The target is a DUF4269 domain-containing protein from Bacillaceae: MLSGYNLFKRMETGNEIQQTAYKAVNELGIFNELSMYNPVLCGTLPIGIDVEGSDLDVIMEVQELNDFKDRLQSLYSSKESFKIKTTTIRNKEVIKANFIFNNFEFELFGQDQPVHKQHAYLHMVIELELLQQDSKLRENVVKLKQQGYKTEPAFCEILGITGDPYAGLIQFGVEKGIITDVL

The starting design is a 63-residue minibinder: QREERRRFRYKRLRELIEEFAEMLREYREKRARGEPIDGQLENGMEKVLAEIMDVIEALRKEQ

Backbone model:
Amino acid sequence: MLSGYNLFKRMETGNEIQQTAYKAVNELGIFNELSMYNPVLCGTLPIGIDVEGSDLDVIMEVQELNDFKDRLQSLYSSKESFKIKTTTIRNKEVIKANFIFNNFEFELFGQDQPVHKQHAYLHMVIELELLQQDSKLRENVVKLKQQGYKTEPAFCEILGITGDPYAGLIQFGVEKGIITDVL
Amino acid sequence: QREERRRFRYKRLRELIEEFAEMLREYREKRARGEPIDGQLENGMEKVLAEIMDVIEALRKEQ
Repeated sequence: MLSGYNLFKRMETGNEIQQTAYKAVNELGIFNELSMYNPVLCGTLPIGIDVEGSDLDVIMEVQELNDFKDRLQSLYSSKESFKIKTTTIRNKEVIKANFIFNNFEFELFGQDQPVHKQHAYLHMVIELELLQQDSKLRENVVKLKQQGYKTEPAFCEILGITGDPYAGLIQFGVEKGIITDVL
Repeated sequence: QREERRRFRYKRLRELIEEFAEMLREYREKRARGEPIDGQLENGMEKVLAEIMDVIEALRKEQ
């Protein structure tokens, strides 16, 4: 299994959309200008199950949310459709910024948690492992996504996981030993 | 169930160690060429080490 570092690096020689995304992330300076926040590109593009209009999700570990918010505004406030907000997820404040660059919608996300413990990373690890175990799963997931399913609901539909698909996929991964307990 | 979970954890641990070894080779090659080491590589190595420690702890708890 590949880390977020090598998954991103592989996009440079991947399909056309992956190569374009690779260049866009680097042109924004994500890994240089935000290196202190330990950024990781997550989502469907690094693992090759993207569909038309798939976003680029960058997760980060942030202890000082106001400093992070100020830095994102300094770097990206001039980008198309830029917006940034503080929101609450599971009783913790997080910063989320969205903008458009090179025809990709970026979502930059910061919270006070190591990135390898964040749900977006854990979902990506579980999804990648499952795709490696079953060569037909990739095609079936993409088919469901093309029909309008989000990624985690698509995996759960195929696996027969009921209830909240985002939490359910995490629990499945913990029970199988694909990821460690996040508690 | 517990045997399957331990097998996945050992598989994950092996993969993380192999990944770290690949990143360490890249680090050493850049140093040998006098190239700057960017934060992406350093952060990635630290992240993989943290994951290795988490898997080791999970294995210890399940003994």

The binder meets the target with two helices. Helix 1 runs from a patch formed by target E129, Q133 and E175 to I178 toward the target's N-terminal residues, M1 to N6. Helix 2 starts beside target Y5 and F31 and continues to V115, H116, K117 and Y121. All structures and binding changes here are computed predictions, not observations. Each mutant is compared with the baseline, the best design so far, and a mutation is kept only if it improves on it.

We begin with G44F in helix 2, where the glycine only grazes target Y5. The predicted interaction is essentially unaffected, so glycine stays. The phenylalanine lies against target G4, Y5 and V40, but losses elsewhere, including the salt bridge from binder D54 to target K117, may offset that packing.

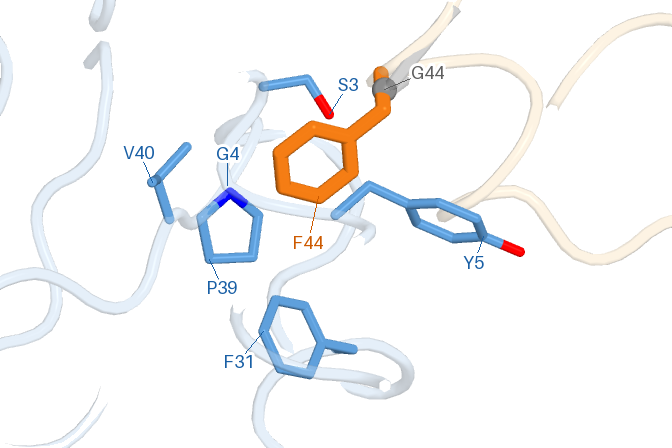
G44F, with the old residue gray, the new one orange, and target S3, G4, Y5, F31, P39 and V40 blue. The close-ups each come from a single predicted structure, whose polar contacts are dashed; the text counts only contacts that most of the models share.

E4W, in helix 1, replaces a glutamate that forms a salt bridge with target K176. This mutant is predicted to be a worse binder than the baseline. Tryptophan hardly reaches the lysine, so it probably gives up a charge pair for little in return.

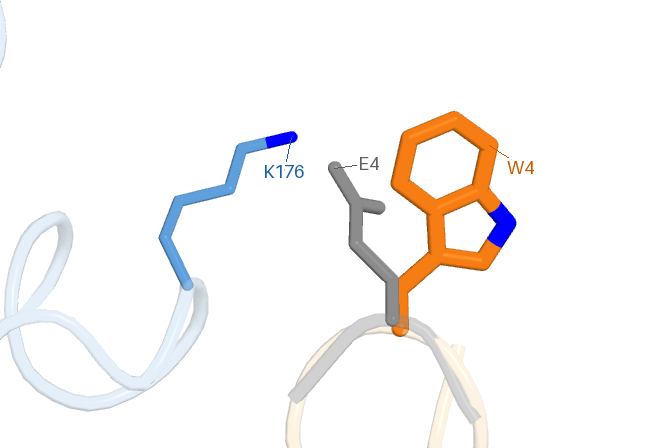
E4W beside target K176.

G39P changes a helix 2 glycine that has no lasting contact with the target. Versus the baseline, the mutant is expected to be the stronger binder, and G39P is carried forward. Proline rests against target S35, and its ring may also stiffen the backbone near the start of the helix.

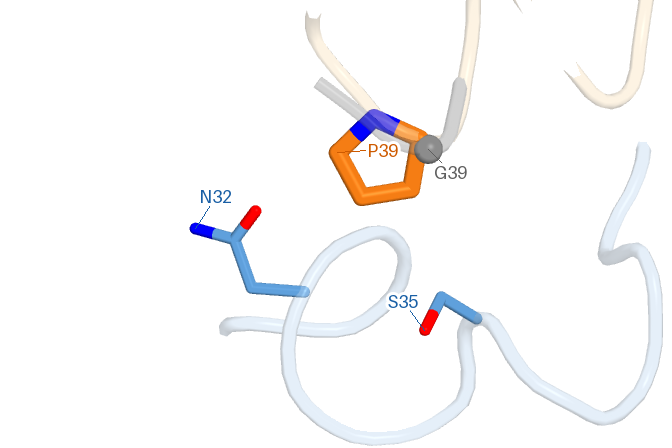
G39P with target N32 and S35.

F8M alters a helix 1 residue lying against target E129, Q133, K176, G177 and I178. Modelled binding surpasses that of the baseline, so F8M joins G39P. Methionine keeps these neighbours except Q133. Binder R5 gains packing with target E175 and binder D54 with target T180, although binder E4 loses its salt bridge. A flexible nonpolar chain may settle here more easily than a rigid ring.

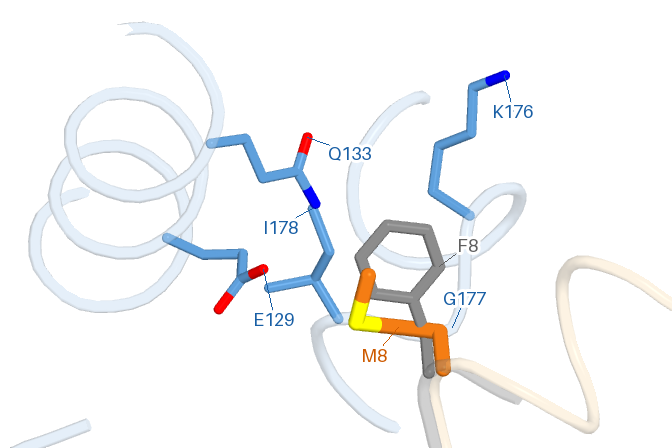
F8M among target E129, Q133, K176, G177 and I178.

Q40E acts on the helix 2 glutamine that sits against target Y5 and F31. Of the two designs, the baseline is by far the better predicted binder. The mutant cannot be placed reliably on the target. Since the shape scarcely changes, the likely cost is a charge partly shielded from water by aromatic rings.

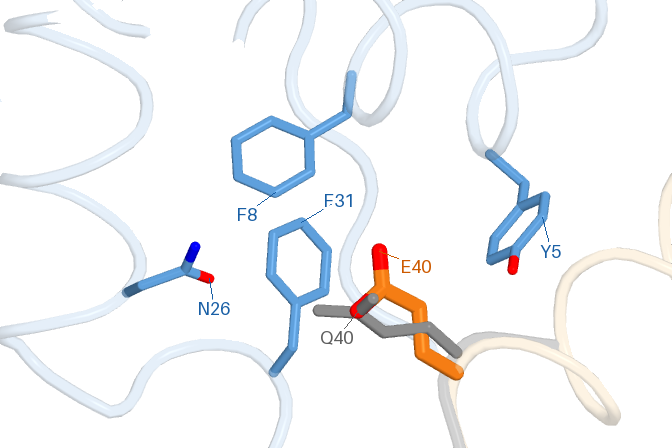
Q40E laid onto the baseline's pose, with target Y5, F8, N26 and F31.

M23E replaces a helix 1 methionine that also leans on target Y5. The computed interaction suffers badly. Glutamate still touches Y5 and adds a hydrogen bond to target S3, while binder D54 loses contact with target T180. The new bond apparently cannot pay for exchanging nonpolar surface for a charge.

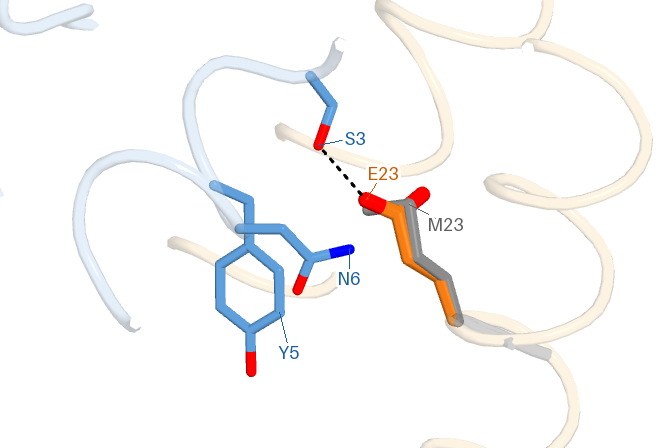
M23E near target S3, Y5 and N6.

Q40V revisits the glutamine beside target Y5 and F31. The mutant is modelled as a worse binder than the baseline. Valine touches both rings, but binder N43 and K47 lose their packing with target N38 and Y121, respectively. A short, branched side chain may change how helix 2 sits.

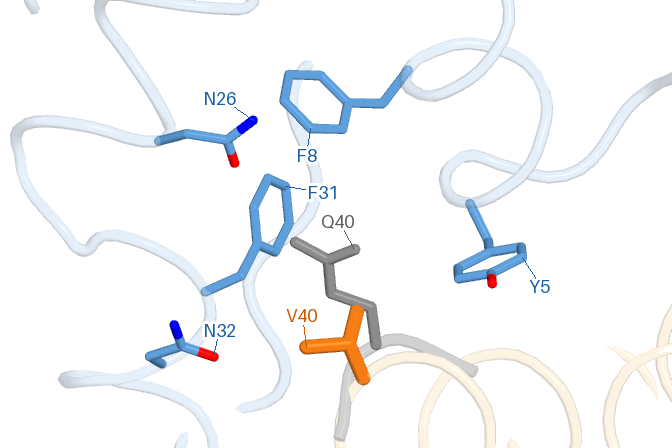
Q40V with target Y5, F8, N26, F31 and N32.

E26I swaps a helix 1 glutamate that packs against and hydrogen-bonds to target Y5, and pairs with target K9. The prediction is an about equally good binder, and the baseline stands. Isoleucine makes no steady contact, but binder Q40 now hydrogen-bonds to target K9 and binder R12 reaches target M1, which may compensate.

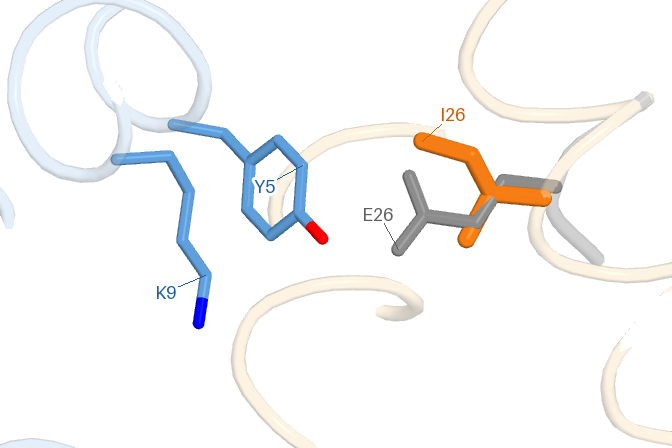
E26I with target Y5 and K9.

M8E changes the methionine nestled against target E129, K176, G177 and I178. Predicted binding trails far behind that of the baseline. No dependable bound structure emerges, but a plausible reason is that glutamate removes nonpolar packing and brings a like charge toward target E129.

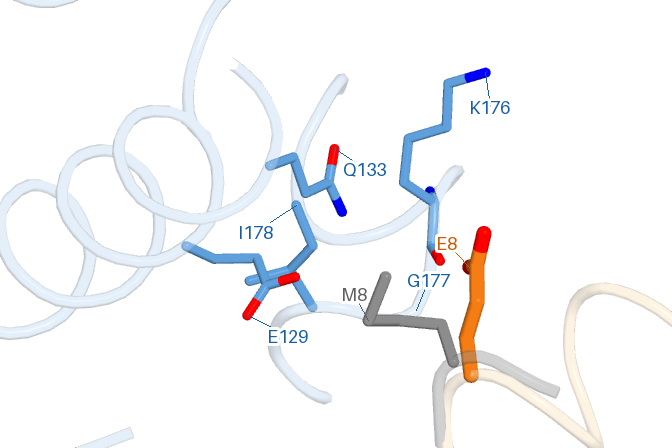
M8E laid onto the baseline's pose, with target E129, Q133, K176, G177 and I178.

G44D returns to the glycine just within reach of target Y5. Between mutant and baseline, the prediction strongly favors the baseline. The mutant's placement is uncertain. Because the much larger phenylalanine is tolerated in the starting design, charge is a likelier culprit than size.

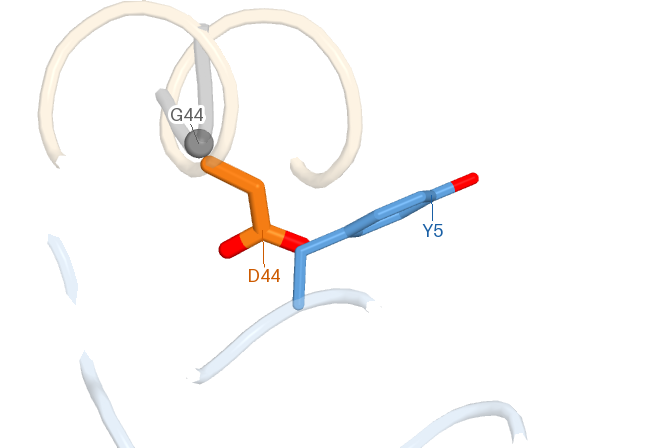
G44D laid onto the baseline's pose, beside target Y5.

D54N modifies a helix 2 aspartate that hydrogen-bonds to target H116, forms a salt bridge with K117 and touches T180. The modelled interaction suffers greatly. Asparagine only brushes H116 and T180, and binder N43 and K47 lose packing with target N38 and Y121. The negative charge probably helps anchor this end of the helix.

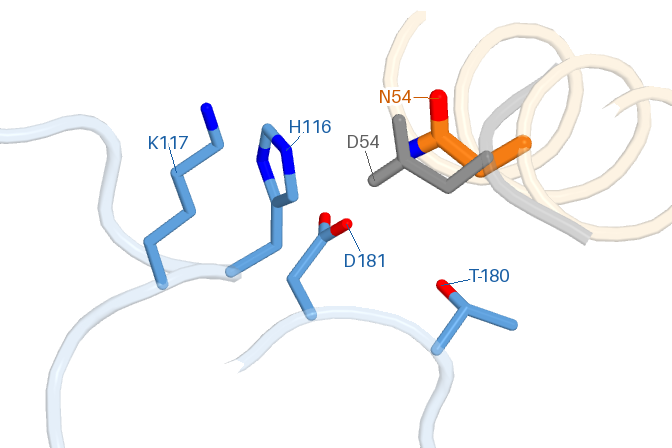
D54N with target H116, K117, T180 and D181.

L41V shortens a helix 2 leucine in contact with target Y5. This mutant is predicted to be a far worse binder than the baseline. Its contacts cannot be assigned with confidence, but valine may fall short of the tyrosine, and it suits a helix less well than leucine.

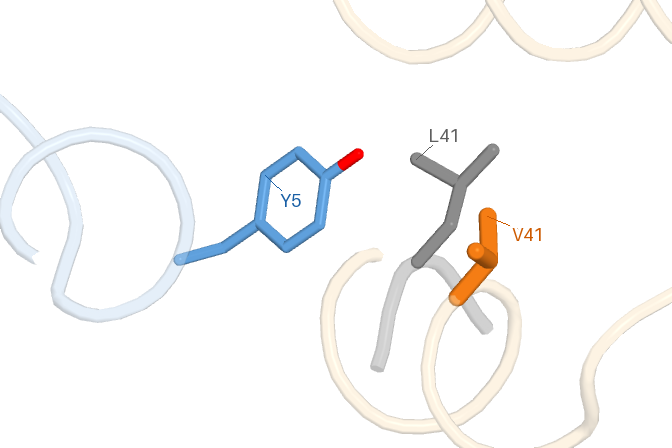
L41V laid onto the baseline's pose, beside target Y5.

L41W enlarges the same leucine next to target Y5. Versus the baseline, the mutant is expected to be much the weaker binder. It too lacks a trustworthy bound arrangement. With both smaller and larger replacements disfavored, the position seems to need leucine's shape as well as its hydrophobicity.

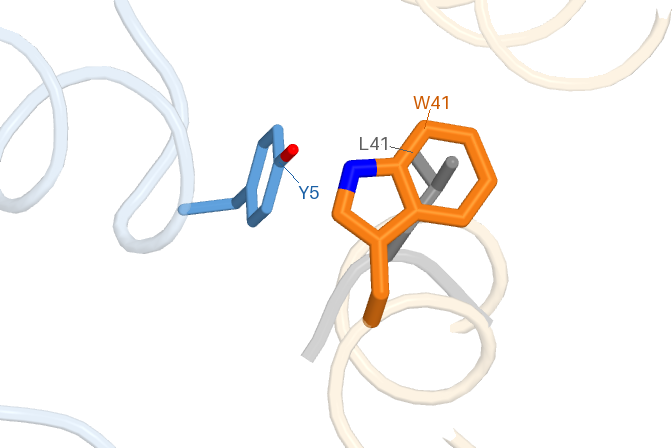
L41W laid onto the baseline's pose, beside target Y5.

K47I replaces a helix 2 lysine that lies along target V40, V115, H116 and Y121 and hydrogen-bonds to Y121. Computed binding surpasses that of the baseline, and K47I is kept. Isoleucine touches only V115 and Y121, a largely nonpolar surface that plausibly prefers an uncharged partner. Helix 1 also adjusts: binder E15 moves from target M1 to L2, binder L16 meets L2, and binder E19 meets M1.

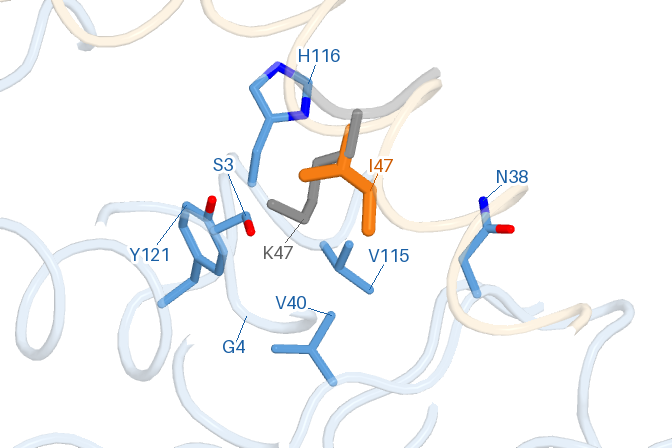
K47I with target residues including V40, V115, H116 and Y121.

E19D shortens a helix 1 glutamate that packs along target M1 to S3 and hydrogen-bonds to the backbone of L2 and S3 and the side chains of S3 and N6. Neither design is clearly the better predicted binder, so glutamate stays. Aspartate lets go of M1 and L2 but keeps the bonds to S3 and N6, which may be the ones that matter.

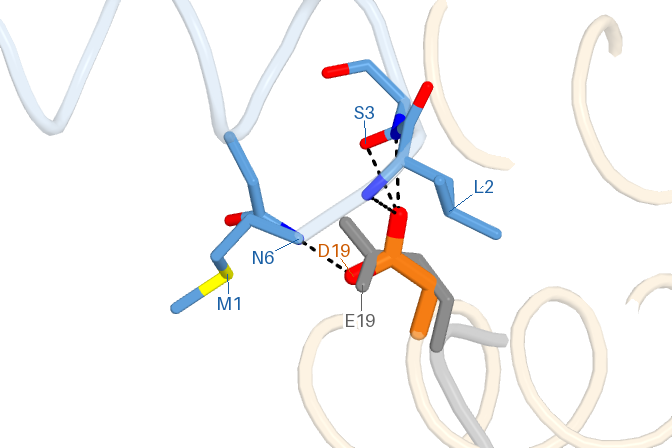
E19D with target M1, L2, S3 and N6.

E51D trims a helix 2 glutamate that touches target H116 and Y121 and hydrogen-bonds to the latter. The predicted interaction is about unchanged, and the baseline remains. Aspartate makes the same contacts, suggesting that either length serves.

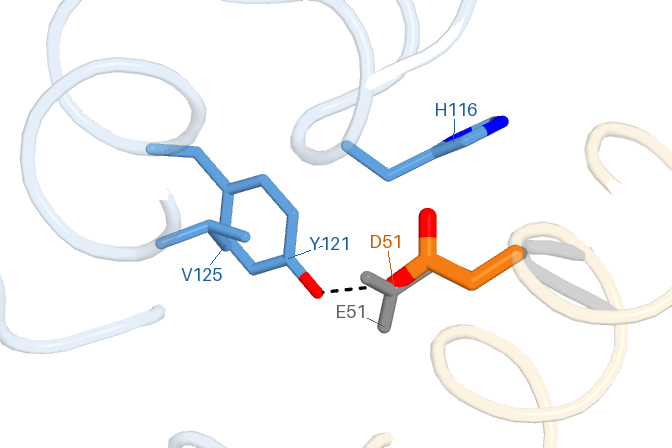
E51D with target H116, Y121 and V125.

V55Y changes a helix 2 valine in glancing contact with target T180. The mutant is modelled as about as good a binder as the baseline and is not adopted. Tyrosine packs against T180 and hydrogen-bonds to the backbone of target I178, while binder D54 and E57 reach target V182. The contacts do not explain why no gain follows.

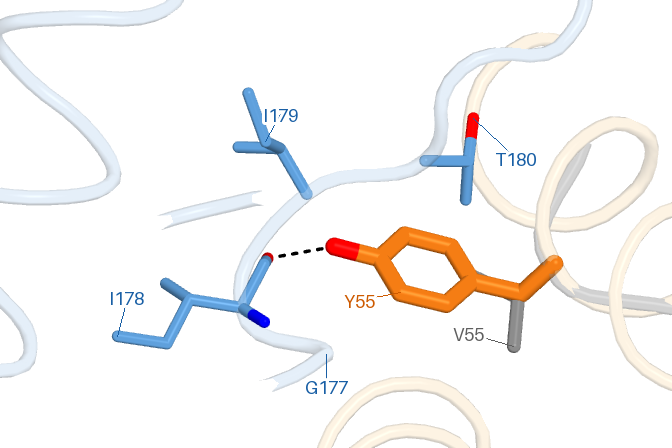
V55Y with target G177, I178, I179 and T180.

The best design overall combines G39P, F8M and K47I, and is predicted to bind far better than the start: QREERRRMRYKRLRELIEEFAEMLREYREKRARGEPIDPQLENGMEIVLAEIMDVIEALRKEQ

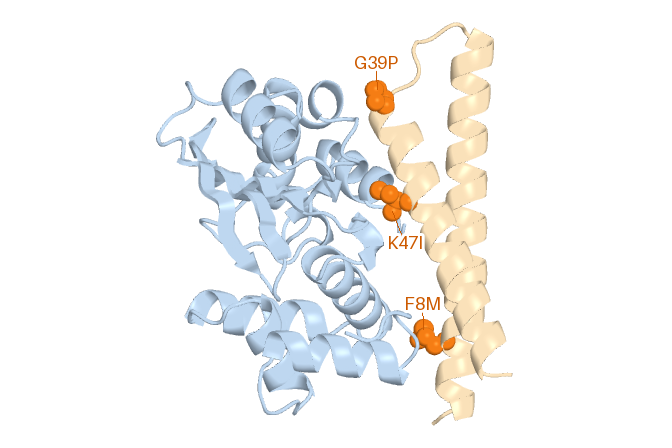
The final complex, with the target pale blue, the binder pale orange, and the side chains from F8M, G39P and K47I as orange spheres.

For this target, the predictions favor well-fitted nonpolar side chains on the binder: methionine at 8 against target E129 and K176 to I178, leucine at 41 against target Y5, and isoleucine at 47 against target V115 and Y121. They also favor proline at binder position 39, and the uncharged binder residues M23 and Q40 around target Y5. Acidic groups suit places with polar partners, notably binder D54 facing target H116 and K117, while either acid serves at binder positions 19 and 51.

The predictions argue most strongly against adding negative charge at binder positions 8, 23, 40 or 44, removing it at 54, or resizing L41, and also disfavor tryptophan at 4 and valine at 40. Isoleucine at 26 and aromatic rings at 44 or 55 are tolerated without benefit, and those rings show that added contacts alone need not improve predicted binding.